Student: The target is the TonB C-terminal domain-containing protein from Microvirga: MFVLMGAIPAQALSKSEKTALVGILVAQIARCYSPAPGQTEAAIIKLHLERNGSVADLQVLEPQPNSETNQAVIQAAERAIRRCAHFEIPAKFGASYDLWKRVTIQLGR

The starting nanobody, numbered sequentially, is: QVQLVESGGRLVQTGGSLRLSCAASGDTDSINVIGWFRQAPGKEREFVAAIVWSGGYTYYADSVAGRFTISRDNAKNTVALQMNSLKPEDTAIYYCAAVLSDGEYYYFGYWGQGTQVTVSS

Modelled complex:
Amino acid sequence: MFVLMGAIPAQALSKSEKTALVGILVAQIARCYSPAPGQTEAAIIKLHLERNGSVADLQVLEPQPNSETNQAVIQAAERAIRRCAHFEIPAKFGASYDLWKRVTIQLGR
Amino acid sequence: QVQLVESGGRLVQTGGSLRLSCAASGDTDSINVIGWFRQAPGKEREFVAAIVWSGGYTYYADSVAGRFTISRDNAKNTVALQMNSLKPEDTAIYYCAAVLSDGEYYYFGYWGQGTQVTVSS
Repeated sequence: MFVLMGAIPAQALSKSEKTALVGILVAQIARCYSPAPGQTEAAIIKLHLERNGSVADLQVLEPQPNSETNQAVIQAAERAIRRCAHFEIPAKFGASYDLWKRVTIQLGR
Repeated sequence: QVQLVESGGRLVQTGGSLRLSCAASGDTDSINVIGWFRQAPGKEREFVAAIVWSGGYTYYADSVAGRFTISRDNAKNTVALQMNSLKPEDTAIYYCAAVLSDGEYYYFGYWGQGTQVTVSS
């Protein structure tokens, strides 16, 4: 189960293009993501993507690693991104790279 | 709010074909992505295929690529999974799932009840 809160800036893309781009990212993460056993909270992560769609950096924003449950949620998110360290971004979005080079994604639940 | 109902699961022979359907009702204008997942006994649920509503982009698990096709019928708010060249390892309960969007936030957690697919030798 995935929960995504998009953070893609709006100015250069139509609503439908932003929706498609978020869906493209969500669909590809779904191939690699297994929620932690008993997970009830989402992980919120920030990704820095290179122009070719590779993940340059991952930061887990939530939850804080202050319990075994939270640590497992963080590990599941990190594992998913490590397994899917490259996103296939359709060429039509290449000119909009500044809009998707940094994205915030909500995983799980 | 959306409700999803899977249908079409049944017993088929190895090498056979089967078409699953996922019917969506409720707030269907908000659908962002529809995906198929499956779960075999004793295994974790795994991704099968997804279709992005806007633009029609599709993605498949490696284990089904080239054999399964996900498609959308806009007129009926349904998504189909055409499964060809079925193998015993495709035996599982198949679930469809939705991601909704209000244009700013994306919402998950919308699952159907599942439909059983059994592939016999």

Tutor: Every structure and binding outcome here is predicted rather than measured.

Student: The first step changes binder Ser54 to Glu, Tyr57 to Trp and Phe108 to Val. Would I regret ordering it?

Tutor: Probably; predicted binding worsens, with no reliable pose. In CDR2, Ser54 originally hydrogen-bonds to the target's Ser16 backbone and Tyr57 touches target Ile24 and Pro90, while CDR3's Phe108 meets target Val26. Any substitution could be responsible, and none is kept.

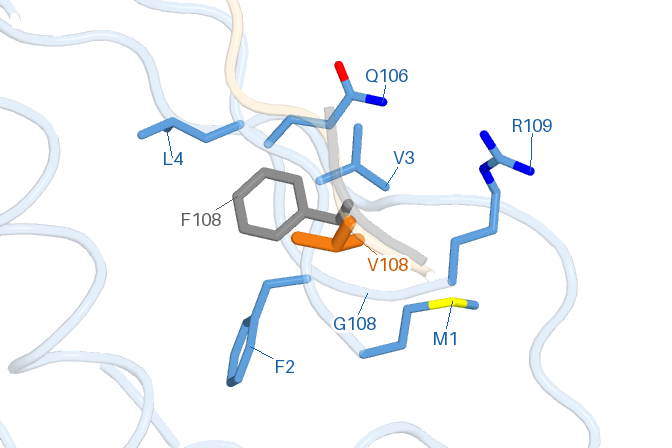
Phe108 to Val on the parent's pose near target Gln106 and Gly108, with the old side chain gray, the new orange and the target blue. Only one of the repeated predictions is pictured each time, with dashes for its possible hydrogen bonds; the discussion ignores those that don't recur across predictions.

Student: What happens to affinity with Asn32 to Asp, Tyr57 to Ile and Tyr106 to Phe?

Tutor: Predicted affinity falls sharply, and the pose is uncertain. In the retained parent sequence, CDR1's Asn32 hydrogen-bonds to the target's Thr19 backbone, and CDR3's Tyr106 rests against target Val22.

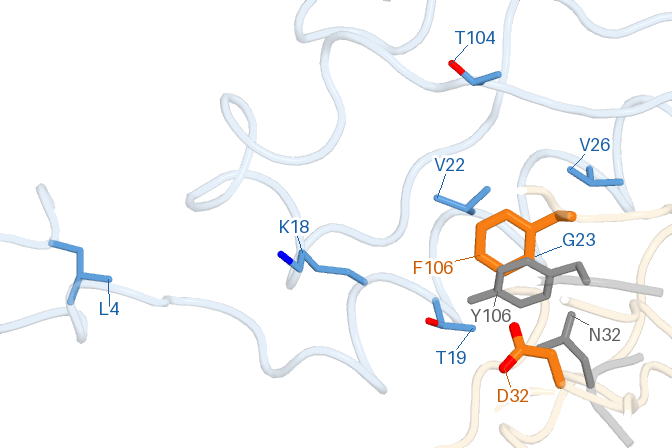
Tyr106 to Phe and Asn32 to Asp near target Thr19 and Val22.

Student: Do Asn32 to Asp, Glu104 to Pro and Tyr106 to Phe strengthen binding?

Tutor: No; modelled binding roughly matches the parent sequence, which stays. Asp32 touches target Thr19 without the hydrogen bond, Phe106 preserves the target Val22 contact, and Pro104 grazes target Thr104. Since Asp32 and Phe106 are tolerated here, Ile57 is the likely problem in the previous step.

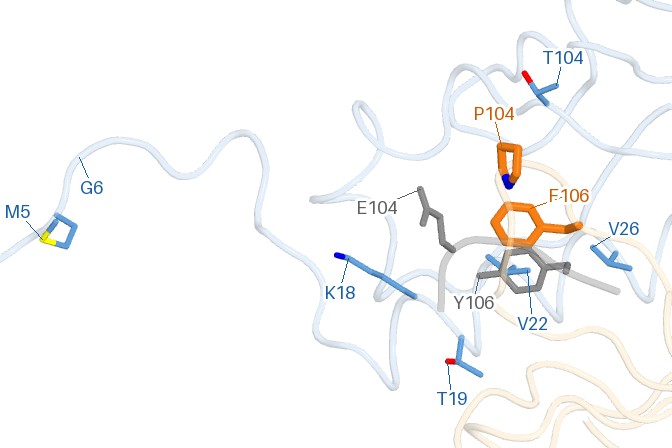
Tyr106 to Phe and Glu104 to Pro near target Val22 and Thr104.

Student: My budget only covers improvements. Do Tyr107 to Trp and Phe108 to Ser qualify?

Tutor: They do; predicted binding rises, making this the parent sequence. The pose shifts, and Trp107 reaches the target's helix at Ala30, whereas Tyr107 had no steady contact. Ser108 gives up target Val26. The larger ring may compensate, though neither substitution is tested alone.

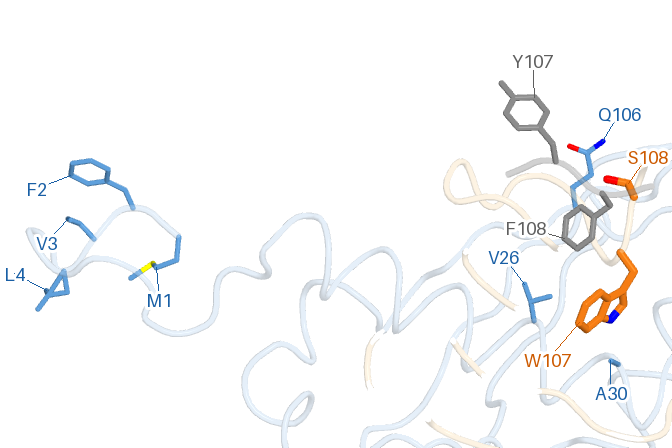
Phe108 to Ser and Tyr107 to Trp near target Val26 and Ala30.

Student: What do Gly55 to Asp and Tyr59 to Thr, both in CDR2, do to affinity?

Tutor: They raise it in the prediction, and both carry forward. Asp55 forms a salt bridge with target Lys92, where glycine offered nothing. Position 59 trades target Ile24 and Gln28 for Arg31, keeping Ala27. As the pose shifts, binder Tyr57 gains a hydrogen bond to target Gln28.

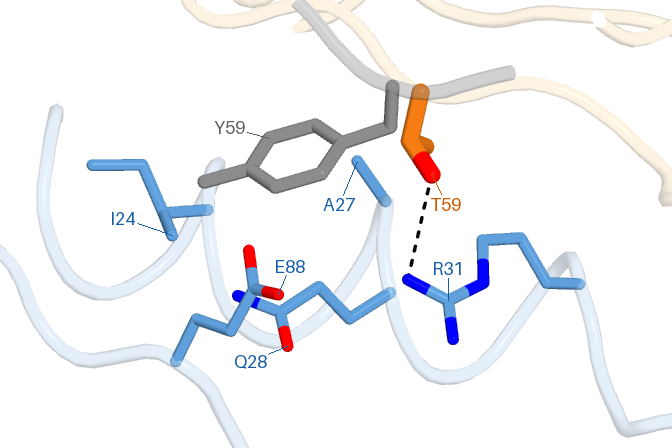
Tyr59 to Thr near target Ala27, Gln28 and Arg31.

Student: Would I regret Val52 to Ile, Tyr57 to Ile and Tyr106 to Phe?

Tutor: Probably; predicted binding is far worse, without a dependable pose, so they are dropped. CDR2's Val52 sits against target Gly23 and Ile24, perhaps with little spare room. Isoleucine at 57 also cannot make tyrosine's hydrogen bond to target Gln28.

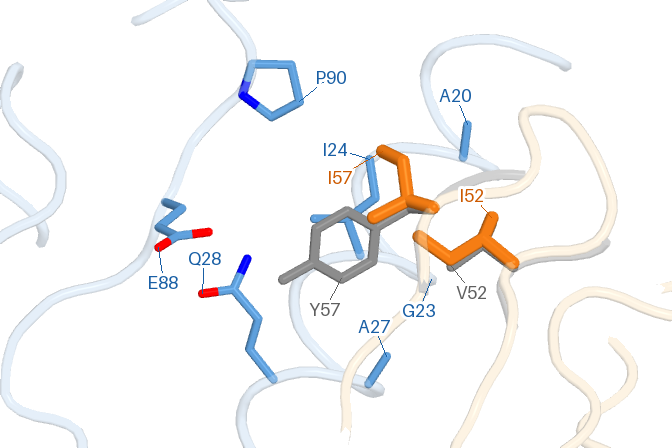
Tyr57 to Ile and Val52 to Ile on the parent's pose near target Gly23, Ile24 and Gln28.

Student: How does affinity respond to Ser54 to Ala and Thr59 to Arg?

Tutor: Computed affinity drops steeply, so the parent sequence stands. Ala54 loses serine's faint contacts, and in a shifted pose Arg59 lies against target Ile24 instead of Ala27 and Arg31. Its charge finds no salt bridge, which may contribute.

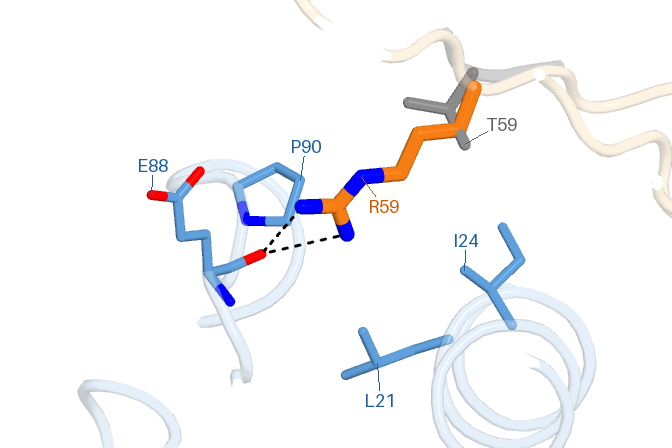
Thr59 to Arg near target Ile24 and Glu88, with the old binder laid onto the new pose.

Student: Do Thr59 to Arg, Gly103 to Ser and Ser108 to Phe give stronger binding?

Tutor: Yes, stronger binding is predicted, and this becomes the parent sequence. Now Arg59 lies along target Ala27 and Gln28 and pairs with Glu88. Phe108 covers target Val26 and Ala30, and Trp107 adds target Ile29 and Leu107. Ser103 has no steady contact. Arginine's value apparently depends on the accompanying residues and pose.

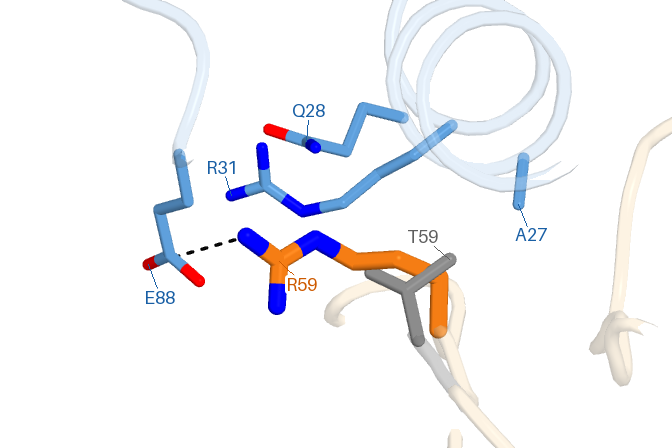
Thr59 to Arg near target Ala27, Gln28 and Glu88.

Student: Do Val33 to Pro and Tyr105 to Glu merit my budget?

Tutor: They don't; expected binding goes far down, and neither is kept. The pose moves, with CDR1's Pro33 keeping target Gly23 and adding Val26. CDR3's Tyr105 lay against the target's strand residues Ile44 and Gln106, but Glu105 only brushes Gln106. Glutamate may be a poor replacement for that broad ring.

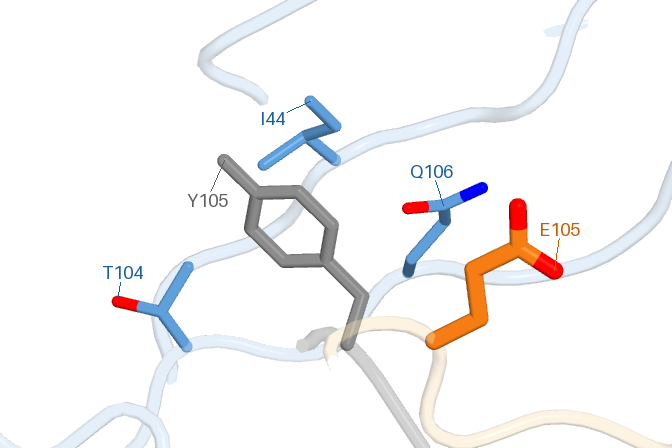
Tyr105 to Glu near target Ile44 and Gln106.

Student: What do Ala50 to Tyr and Phe108 to Leu do to affinity?

Tutor: They greatly reduce predicted affinity, leave the pose unresolved and are discarded. CDR2's Ala50 meets target Ala27, where tyrosine may not fit. Leucine might also cover target Val26 and Ala30 less well than phenylalanine.

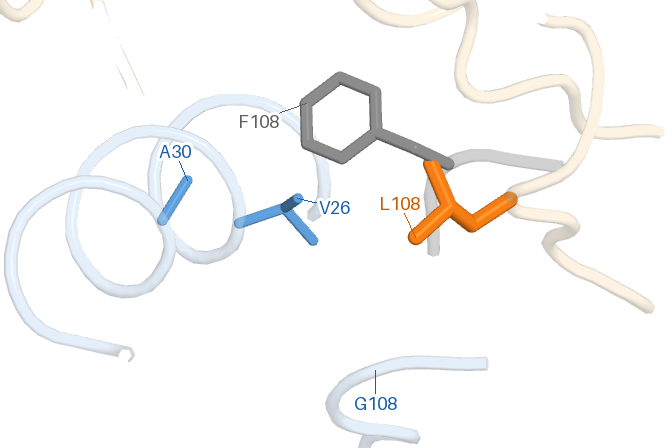
Phe108 to Leu on the parent's pose near target Val26 and Ala30.

Student: Would I regret ordering Tyr57 to Asn with Phe108 to Ile?

Tutor: Probably; modelled binding is much worse, with no trustworthy pose, so the parent sequence remains. Two rings disappear from the target's helix. Asparagine can hydrogen-bond, but is probably too short to span target Ile24, Ala27 and Gln28 as Tyr57 does.

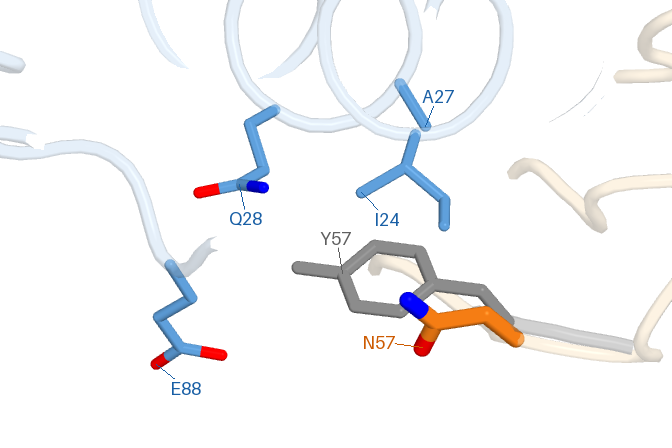
Tyr57 to Asn on the parent's pose near target Ile24, Ala27 and Gln28.

Student: What happens with Val52 to Ile, Ser54 to Glu and Arg59 to Lys?

Tutor: Predicted affinity plunges, no clear pose emerges, and nothing carries forward. Lysine retains the charge that pairs with target Glu88, so charge there seems insufficient. Ile52 and Glu54 each appeared in earlier losing variants, but neither is isolated.

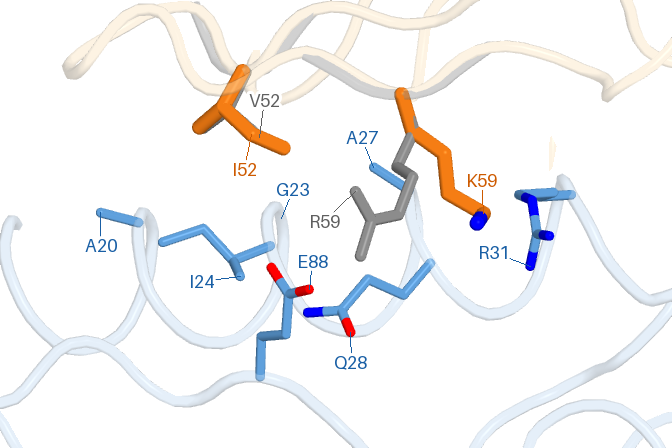
Arg59 to Lys and Val52 to Ile on the parent's pose near target Gly23, Ile24 and Glu88.

Student: Do Arg59 to Tyr and Trp107 to Tyr beat the parent sequence?

Tutor: No, predicted binding weakens greatly, and they are dropped. Trp107 bridged the target's helix at Val26, Ile29 and Ala30 and its strand at Gln106 and Leu107. In the shifted pose, Tyr107 reaches only target Val22, and Tyr59 lacks the salt bridge to target Glu88.

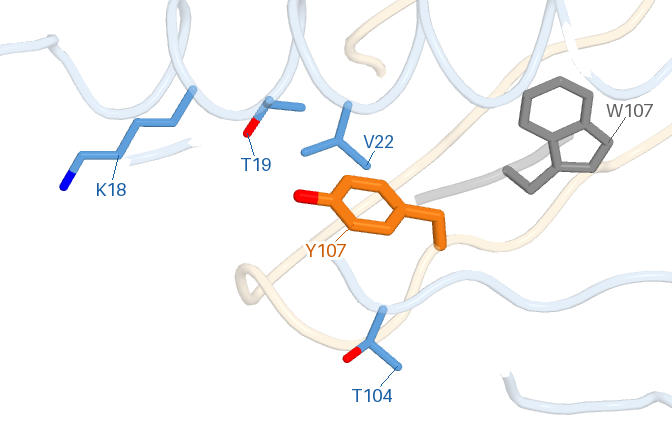
Trp107 to Tyr near target Thr19 and Val22, with the old binder laid onto the new pose.

Student: Do Asp55 to Ser and Arg59 to Tyr qualify for my budget?

Tutor: They don't; computed binding is about flat, so the parent sequence stays. The salt bridges to target Lys92 and Glu88 vanish, as does Tyr57's hydrogen bond, while Tyr59 still covers target Ala27 and Gln28. Those polar links look dispensable, which points to losing Trp107 as the previous step's main problem.

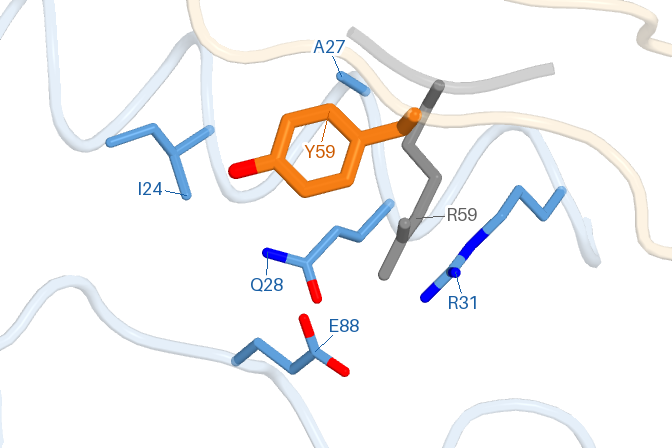
Arg59 to Tyr near target Ala27, Gln28 and Glu88.

Student: What do Ser54 to Met and Val99 to Ile do to affinity?

Tutor: They leave it essentially alone in the prediction and aren't adopted. Met54 finds no steady partner. CDR3's Ile99 meets target Val26 more fully than valine, but Phe108 loses that contact and Trp107 loses target Ile29, so the effects may cancel.

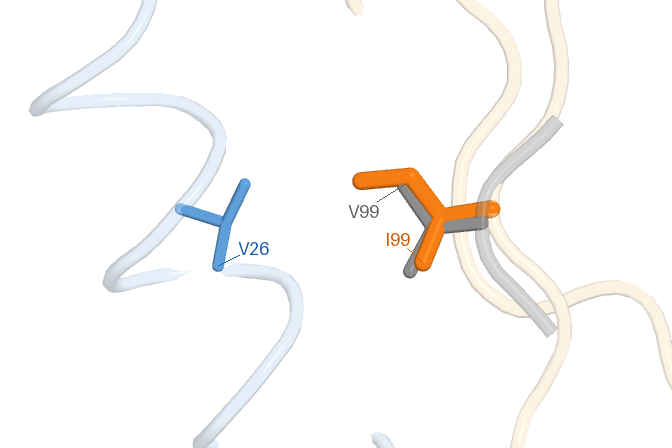
Val99 to Ile beside target Val26.

Student: Would I regret Ser54 to Ala, Tyr106 to Asn and Gly109 to Ser?

Tutor: No, predicted binding improves, and all are kept. Ala54 has no steady contact, Asn106 leaves target Val22 and skims Gln106, and Ser109 newly grazes target Arg109. These faint contacts don't explain the gain.

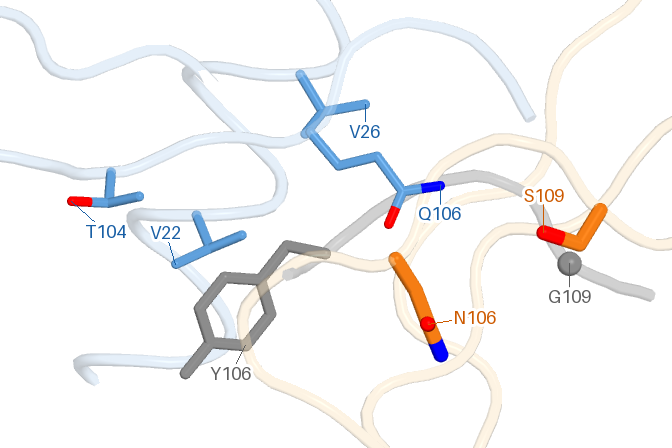
Tyr106 to Asn and Gly109 to Ser near target Val22 and Gln106.

Student: Which design comes out best overall?

Tutor: That one, with a confidently modelled interface and far better predicted binding than the start: QVQLVESGGRLVQTGGSLRLSCAASGDTDSINVIGWFRQAPGKEREFVAAIVWADGYTRYADSVAGRFTISRDNAKNTVALQMNSLKPEDTAIYYCAAVLSDSEYNWFSYWGQGTQVTVSS

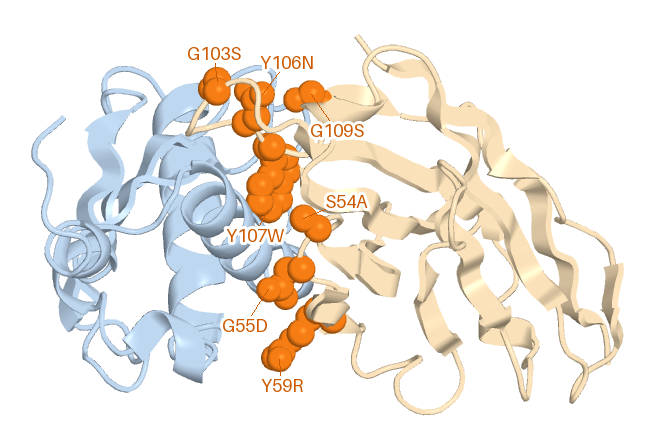
The final complex, with the target pale blue, the binder pale orange and side chains that differ from the start as orange spheres.

Student: So what does this target want?

Tutor: The predictions favor covering its helix from Thr19 to Arg31. On the binder, that means tryptophan at 107 to bridge helix and strand, phenylalanine beside it at 108, and tyrosine at 57 across target Ile24, Ala27 and Gln28. Compact Val33, Ala50 and Val52 suit the surface around target Gly23 and Ala27, while framework Phe47 and Asp62 engage target Arg31. Binder Asp55 and Arg59 complement target Lys92 and Glu88, but appear replaceable.

The predictions argue against replacing Tyr57 or Trp107, enlarging 50 or 52, placing glutamate at 54 or 105, or using valine, leucine or isoleucine at 108. These warnings come from combined substitutions, so each remains an inference.